# Side-chain replacements in an antibody Fv directed at a bacterial isomerase

The target was 5-carboxymethyl-2-hydroxymuconate isomerase from Gammaproteobacteria: MPHVYLEYTAGVGSDVNFKEASQRLHNTLVEVSGLRLDLVKTRLIRYDSYFVGDCVEPQEFIHLNVSTVSGKAGDDEKRHTISSLLLEVLADIFEPVLRQQKVDISVQITEVPASGYVRIRSTFLEP

The starting Fv, with its heavy and light chains each numbered sequentially, was: VH: QVQLTESGPGLVAPSQSLSITCTVSGFLLILFGMHWVRQPPGKGLEWLVVIFHQDLKHYNSALKSRLSISKDNSKSQVFLKMNSLQTDDTAMYYCARLRQRYYWGQGTTLTVSS VL: DIELTQSPATLSVTPGDSVSLSCRASQSIGNSLHWYQQKSHESPRLLIKYATTLESGIPSRFSGSGSGTDFTLSINSVETEDFGMYFCQQSRSVLLTFGGGTKLEIK

Backbone model:
């Protein structure tokens, strides 16, 4: 862990280099948190059908969820700092779209109990 | 065309308060952390404070009791206030954007003199 | 707070020499170390970010190395425009700190 979910609506992602975006998000996440970089896993989730608010005007959104074991990302203030730094990364990546469209960006750190999480790594990584 | 422009009073008497403004253009202030850094004449750089989105703030530990920071996103302005000025607060004061992109203002000089 | 100690305080060289500037952190900061150049009456200019990554527009004679607590800025074949102050800065903490600086001056 951590598991990262970058969700975005189809209207915002056409010009984004998501490999570079993920590298920047991963590096930012571990820089002040101390989480292990080699354990960060990002999945990109594009929504082709979505609705916002009263469902009348087209609106776009971007939501980052970082799931961590409870306590691994520090106390409340540290998690708020990490989420603010990740928001900056997203704002910089999507800046052209933010200037041209109504887009909402949010970042969330979700903590899960250690007792509910297990992980192994296979020994078949070698040919 | 990112620009950061500091403005302040220039000369202030000891024991009074400093108020400096950073005016930004070329990016949306609400989205990014903004820093203040100072540099006394002939000396190094001293980081003072950052303000993030949702007004999350972090201060230099030694100066926390004398510093405050605020912003007005609609005017693209960041405000630094420092109380109880002494002559060793004489410095160039910079606003900056640091981390993902690195932008510095030209700085504004504060002289604290009786 | 994370302290950064730069050495030497002053380095006198002839153009064409190669030099190395040291920055040491009081605790491990991974690769979260950045290098700035500052000339008289100018704002700091970023040279290297994250210990080794050259900032766009910076000449390739500048390079950075190190991780953890010990970091080096290297200038291969110093040019006359390179004289000035050099600062390291850490971002491992949200509380940013700078080193005291190294003055690079003509011999």
């Amino acid at each position: 862990m951590p598991h990262v979910y970058l969700e975005y609506t189809a209207g915002v992602g056409s010009d984004v280099n998501f490999k570079e975006a993920s590298q920047r998000l991963h590096n930012t996440l571990v820089e002040v948190s101390g989480l292990r970089l080699d354990l960060v896993k990002t999945r990109l989730i594009r929504y082709d059908s979505y609705f916002v608010g009263d469902c009348v005007e087209p609106q776009e959104f971007i939501h980052l969820n970082v799931s961590t074991v409870s306590g691994k990302a520090g106390d409340d203030e540290k998690r708020h700092t990490i989420s603010s730094l990740l928001l900056e990364v997203l704002a910089d990546i999507f800046e052209p779209v933010l200037r041209q469209q109504k887009v909402d960006i949010s970042v969330q750190i979700t903590e899960v109990p250690a007792s509910g999480y297990v992980r192994i790594r296979s020994t078949f990584l070698e040919p | 065309q990112v620009q950061l422009t500091e403005s302040g009073p220039g000369l202030v008497a000891p024991s009074q308060s400093l108020s400096i403004t950073c005016t930004v253009s070329g990016f949306l202030l609400i989205l990014f952390g903004m820093h203040w850094v100072r540099q006394p004449p002939g000396k190094g750089l001293e980081w003072l404070v950052v303000i993030f989105h949702q007004d999350l703030k972090h201060y230099n530990s030694a100066l926390k009791s004398r510093l405050s920071i605020s912003k007005d996103n609609s005017k693209s302005q960041v405000f630094l206030k420092m109380n109880s000025l002494q002559t060793d607060d004489t410095a160039m004061y910079y606003c900056a954007r640091l981390r993902q992109r690195y932008y510095w203002g030209q700085g504004t000089t504060l002289t604290v003199s009786s | 707070d994370i302290e950064l100690t730069q050495s030497p305080a002053t380095l006198s060289v002839t153009p064409g020499d190669s030099v190395s500037l040291s920055c040491r952190a009081s605790q491990s900061i991974g690769n979260s170390l950045h290098w700035y150049q500052q000339k008289s009456h100018e704002s700091p200019r970023l040279l290297i970010k994250y210990a080794t990554t050259l900032e766009s527009g910076i000449p390739s004679r500048f390079s950075g190395s190190g991780s953890g607590t010990d970091f080096t800025l290297s200038i291969n074949s110093v040019e006359t425009e390179d004289f000035g102050m050099y600062f390291c800065q850490q971002s491992r903490s949200v509380l940013l700190t700078f080193g005291g600086g190294t003055k690079l001056e003509i011999k």

Nothing was measured experimentally; all structures and binding effects were computational predictions.

## 1. Heavy F52->Y + heavy L56->P

The first variant, heavy F52->Y + heavy L56->P, left computed binding about the same. Both positions lay in CDR-H2. The tyrosine rested against target S84, L85 and E88, as the phenylalanine had, and the proline kept the leucine's contacts with target H80 and T81. Nearby, heavy Q54 lost its hydrogen bond to target H80, while light V94 gained contact with target V32. Similar coverage of the target helix probably explained the similar result. The starting design remained the current lead.

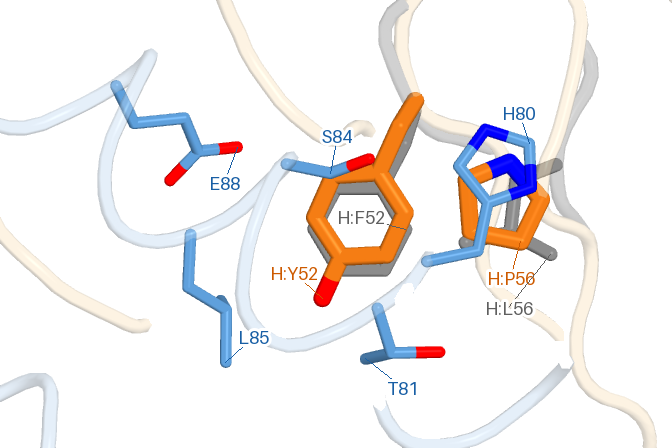
Heavy F52->Y + heavy L56->P beside target H80, T81, S84, L85 and E88, with old side chains in gray, new ones in orange and target residues in blue. These views use one predicted model apiece and draw its polar contacts as dashes; the text counts only contacts that most of the models share.

## 2. Heavy F27->M

With heavy F27->M, the modelled interaction was essentially unchanged. This CDR-H1 phenylalanine had only grazed target R99, and the methionine made no consistent contact, so there was apparently little to lose. A hydrogen bond from heavy Q100 to target T28 also disappeared without evident cost. The replacement was not kept.

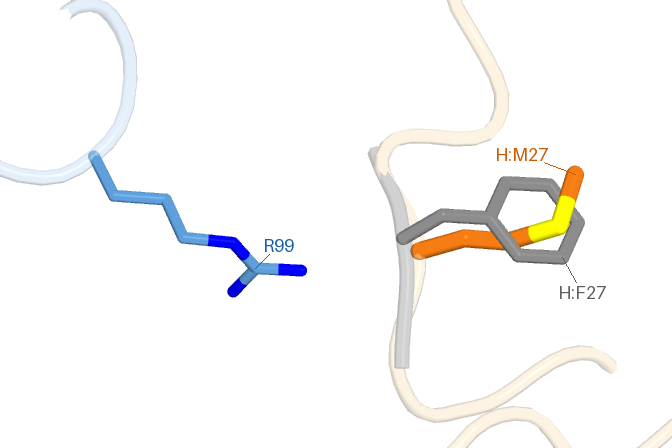
Heavy F27->M near target R99.

## 3. Heavy F32->E

Heavy F32->E was predicted to destabilize the complex severely. The CDR-H1 ring had lain across target E88, A91 and D92, whereas the glutamate scarcely reached target E88. An aromatic ring can cover the carbon portions of acidic side chains without meeting their charge. Glutamate probably both gave up that packing and introduced repulsion. Heavy Q54 and Q100 each lost a hydrogen bond as well, and a new salt bridge from heavy R101 to target E95 did not rescue the variant, which was discarded.

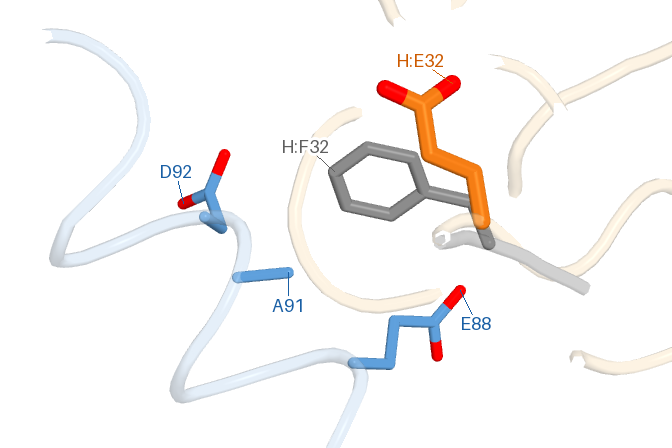
Heavy F32->E with target E88, A91 and D92.

## 4. Heavy F32->W + light S91->D

Computed binding went down sharply with heavy F32->W + light S91->D. The tryptophan still covered target A91 and D92 but no longer packed against target E88. In CDR-L3, the serine had formed a hydrogen bond to target E31, while the aspartate had no lasting target contact. Target E31 also lost its salt bridge with heavy R99 and its hydrogen bond with light Y50. Repulsion between neighbouring carboxylates was a plausible cause, although the two replacements could not be judged separately. Neither was retained.

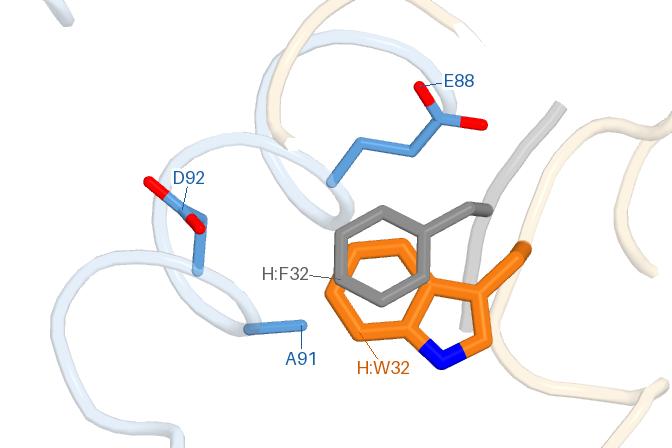
Heavy F32->W with target E88, A91 and D92.

## 5. Heavy F52->L

Heavy F52->L was neither superior nor inferior by the score. Of target S84, L85 and E88, the smaller leucine contacted only the first, while the backbone of heavy H53 gained a hydrogen bond to target S84. That bond may have offset the lost packing; in any case, the aromatic ring appeared dispensable. The current lead stayed as it was.

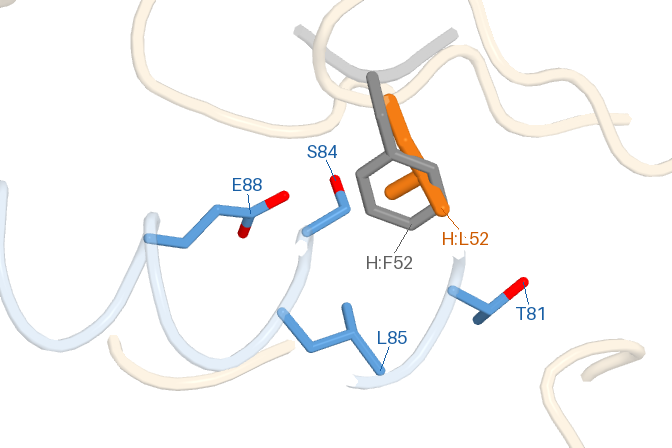
Heavy F52->L with target T81, S84, L85 and E88.

## 6. Light Y50->F

The modelled interaction got weaker with light Y50->F. The CDR-L2 tyrosine had both packed against target E31 and formed a hydrogen bond with it. Phenylalanine, lacking the hydroxyl, kept only the packing. Light S32 also lost its hold on target E31, although light S91 packed more closely. The glutamate thus appeared to need hydrogen-bond donors to make up for the water it shed on binding. The tyrosine was retained.

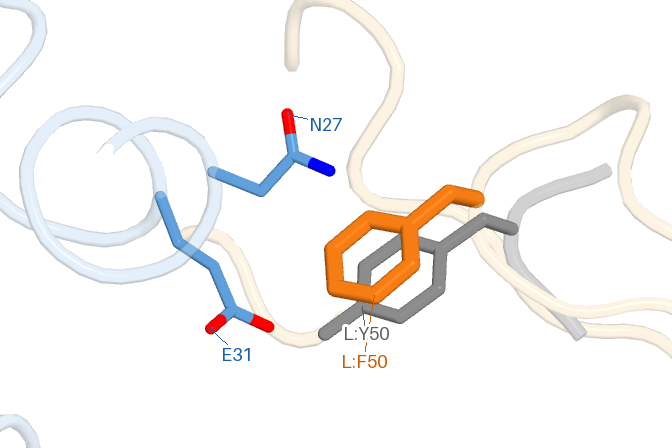
Light Y50->F with target N27 and E31.

## 7. Heavy L31->F

Heavy L31->F was predicted to stabilize the complex. The CDR-H1 leucine had packed only against target A91, but the phenylalanine also reached target L98 and I105, the latter on a strand. Heavy H53 additionally came to rest against target S84. The larger ring probably helped by burying more of a nonpolar patch, and this variant became the current lead.

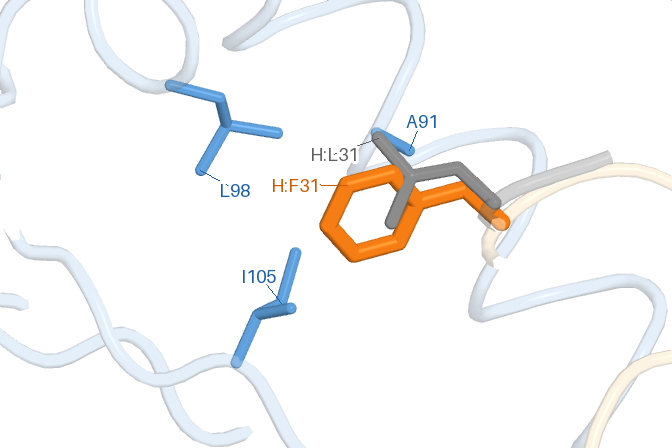
Heavy L31->F with target A91, L98 and I105.

## 8. Heavy R99->Y

Heavy R99->Y was far inferior to the current lead by the score. The CDR-H3 arginine had formed a salt bridge with target E31 while lying against target L85. Tyrosine kept the latter contact and added packing and a hydrogen bond at target T28, but it could not supply a positive charge. Heavy Q54, L56 and H58 also lost contacts with target H80 or T81. The salt bridge, and perhaps the positioning it imposed, seemed worth more than the new contacts, and the variant was dropped.

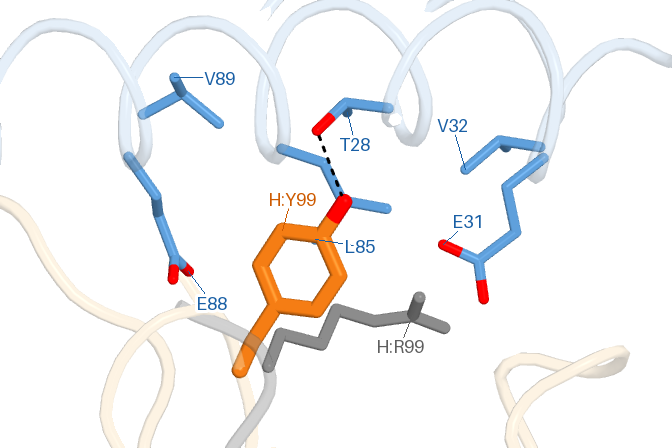
Heavy R99->Y with target T28, E31, V32, L85, E88 and V89.

## 9. Heavy L56->G

With heavy L56->G, computed binding went down. The leucine had covered target H80 and T81, whereas glycine made only a glancing contact with target H80. Heavy Q54 lost its hydrogen bond, but that had also happened in variant 1, where proline preserved the packing and no penalty appeared. The missing side chain, perhaps together with a more flexible loop, was therefore the likelier cause. The leucine was kept.

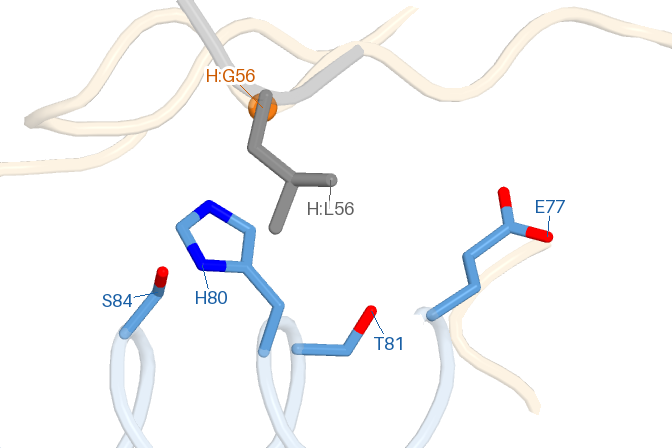
Heavy L56->G with target E77, H80, T81 and S84.

## 10. Light V94->Q

Light V94->Q made the modelled interaction stronger. The CDR-L3 valine had simply rested against target T81. Glutamine kept that contact, added a hydrogen bond to the same residue and extended to target K78. A longer side chain with an amide tip plausibly suited this polar stretch of helix. Meanwhile, heavy H53 shifted from target S84 and L87 to target H80, forming a hydrogen bond there as heavy Q54 lost its own. The variant became the current lead, carrying heavy F31 with it.

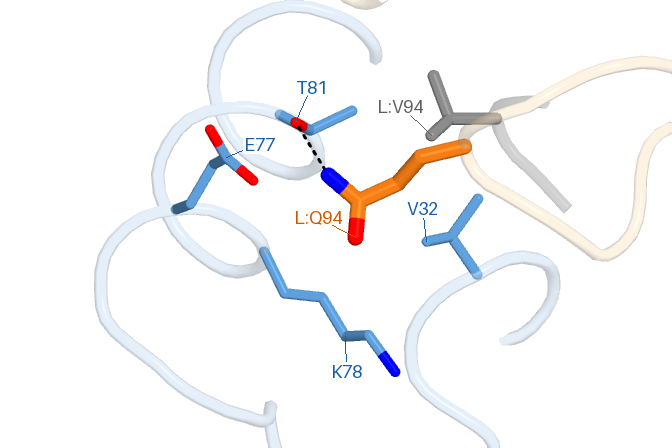
Light V94->Q with target V32, E77, K78 and T81.

## 11. Heavy G33->I + heavy F52->L

Computed binding went up with heavy G33->I + heavy F52->L. In CDR-H1, isoleucine preserved the glycine's backbone hydrogen bond to target E88 and added packing against target L85 and E88. These were the very residues that heavy position 52 released on shrinking to leucine. Heavy H53 left target H80 and formed hydrogen bonds with target S84, and heavy F32 reached target E95.

Heavy F52->L alone had been neutral in an earlier background, which suggested that the isoleucine contributed, possibly by using space the ring had vacated. The isoleucine was never tried without the leucine, however, so the gain belonged to the pair. Both entered the current lead.

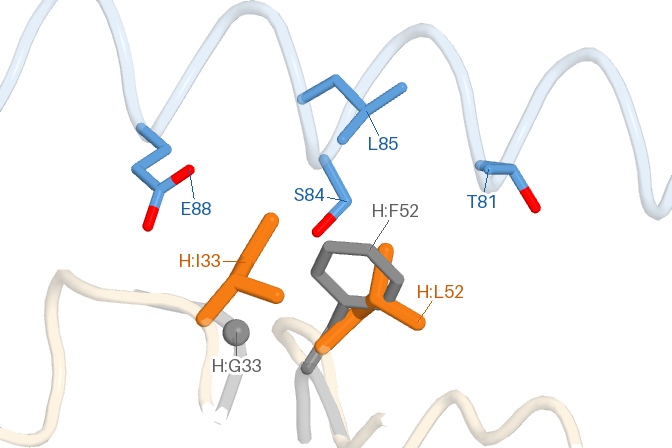
Heavy G33->I + heavy F52->L with target T81, S84, L85 and E88.

## 12. Heavy H53->T

Heavy H53->T was predicted to destabilize the complex greatly. The CDR-H2 histidine had packed against target S84, L87 and E88 and formed hydrogen bonds with both the side chain and the backbone of that serine. Threonine retained some hydrogen bonding but lost the bond to the target backbone and all of the packing. It was probably too short to replace a ring that served both purposes, and it was not adopted.

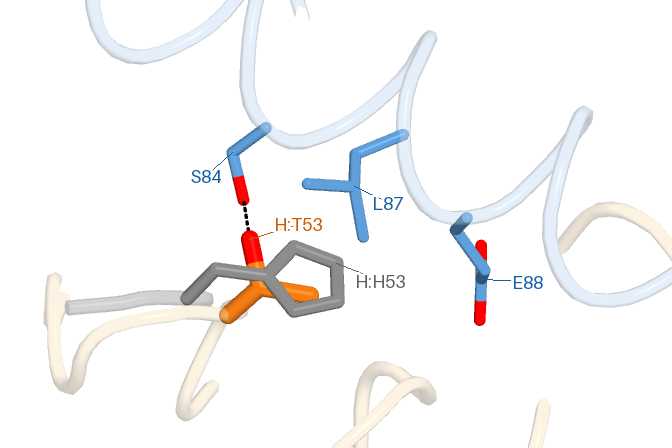
Heavy H53->T with target S84, L87 and E88.

## 13. Heavy Q100->R

The modelled interaction became much weaker with heavy Q100->R. The CDR-H3 glutamine had formed hydrogen bonds with target R24 and T28 and packed against target V89. Arginine made only marginal contact with all three. It was longer, lacked the amide's hydrogen-bond acceptor and probably repelled target R24, which already had heavy R101 close by. New contacts from CDR-H2 did not compensate, and the current lead was unchanged.

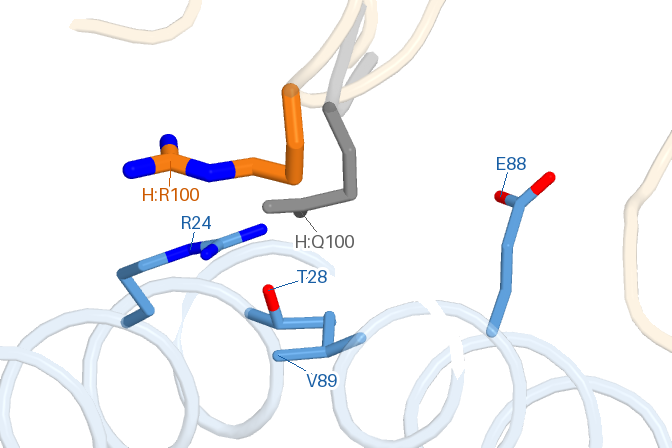
Heavy Q100->R with target R24, T28, E88 and V89.

## 14. Heavy I33->Q

Heavy I33->Q sent computed binding steeply down. Glutamine kept the backbone hydrogen bond and packing at target E88, and even added a side-chain hydrogen bond, but it lost contact with target L85. Heavy L52 picked up that residue, while heavy F32 lost target E95 and light Q94 lost its hydrogen bond to target T81. Burying a polar amide beside a leucine probably cost more than the extra bond returned. The isoleucine stayed.

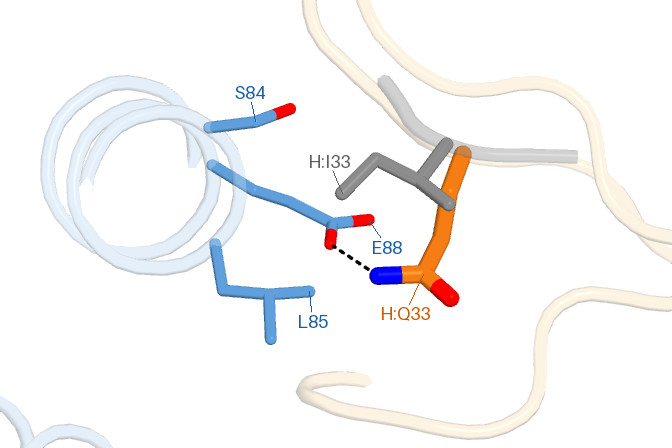
Heavy I33->Q with target S84, L85 and E88.

## 15. Heavy G26->T + light S91->I

By the score, heavy G26->T + light S91->I was greatly inferior. In CDR-H1, threonine preserved the backbone hydrogen bond to target R99, so its contacts showed no obvious fault. The isoleucine exchanged a hydrogen bond to target E31 for packing, and light Y50 stopped packing against that glutamate. Loss of a donor could have explained the result, consistent with variant 4, but backbone strain from replacing glycine could not be excluded. Neither replacement was carried forward.

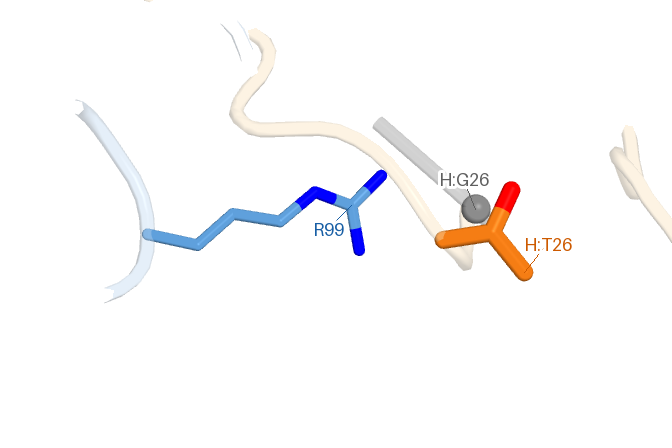
Heavy G26->T near target R99.

## 16. Light S32->T + light Y50->N

Light S32->T + light Y50->N was predicted to destabilize the complex. Both original residues had packed against target E31 and formed hydrogen bonds with it. The threonine in CDR-L1 kept only the packing, and the short asparagine hardly reached the glutamate. Light S91 and Q94 also lost their hydrogen bonds to target E31 and T81, respectively. Although the individual effects were unresolved, polar groups apparently helped only when correctly placed. The current lead was retained.

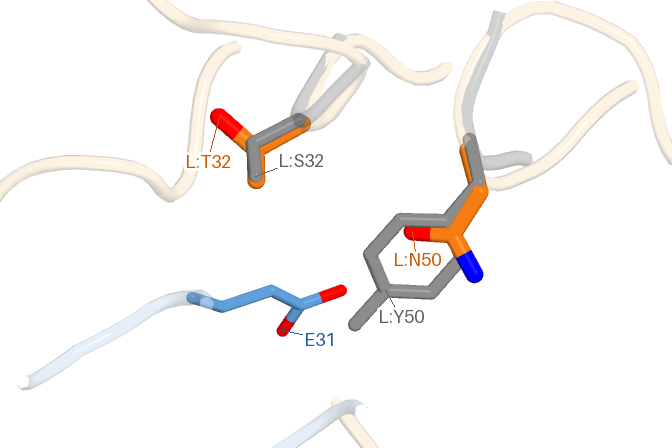
Light S32->T + light Y50->N with target E31.

## The final design

Variant 11 was the best overall, combining heavy L31->F + heavy G33->I + heavy F52->L + light V94->Q. Its computed binding was far above that of the starting design, and its interface was predicted with confidence.

Its sequence was: VH: QVQLTESGPGLVAPSQSLSITCTVSGFLLIFFIMHWVRQPPGKGLEWLVVILHQDLKHYNSALKSRLSISKDNSKSQVFLKMNSLQTDDTAMYYCARLRQRYYWGQGTTLTVSS VL: DIELTQSPATLSVTPGDSVSLSCRASQSIGNSLHWYQQKSHESPRLLIKYATTLESGIPSRFSGSGSGTDFTLSINSVETEDFGMYFCQQSRSQLLTFGGGTKLEIK

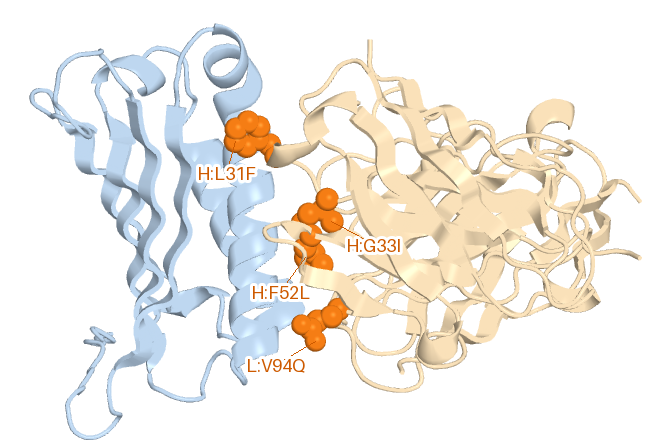
The final complex, with the target in pale blue, the Fv in pale orange and the side chains that differ from the start as orange spheres.

## What the predictions favored

Along the helical face of the target, the predictions favored close packing. Phenylalanine suited heavy 31, against target A91, L98 and I105, and heavy 32, across target E88, A91 and D92. Isoleucine at heavy 33, paired with leucine at heavy 52, covered target S84, L85 and E88. Heavy 53 did best as histidine, and heavy 56 needed a side chain against target H80 and T81. Heavy 27 and 52 tolerated the changes tried.

At polar sites, the predictions favored well-placed partners. Target E31 was best served by arginine at heavy 99, with hydroxyls from light S32, Y50 and S91. Glutamine suited heavy 100, by target R24 and T28, and light 94, by target T81. Heavy R97 and R101 formed salt bridges with target D92, although neither was varied.

The changes to avoid were those that stripped target E31 of its partners, placed like charges together, shortened well-packed side chains or put a polar group at heavy 33.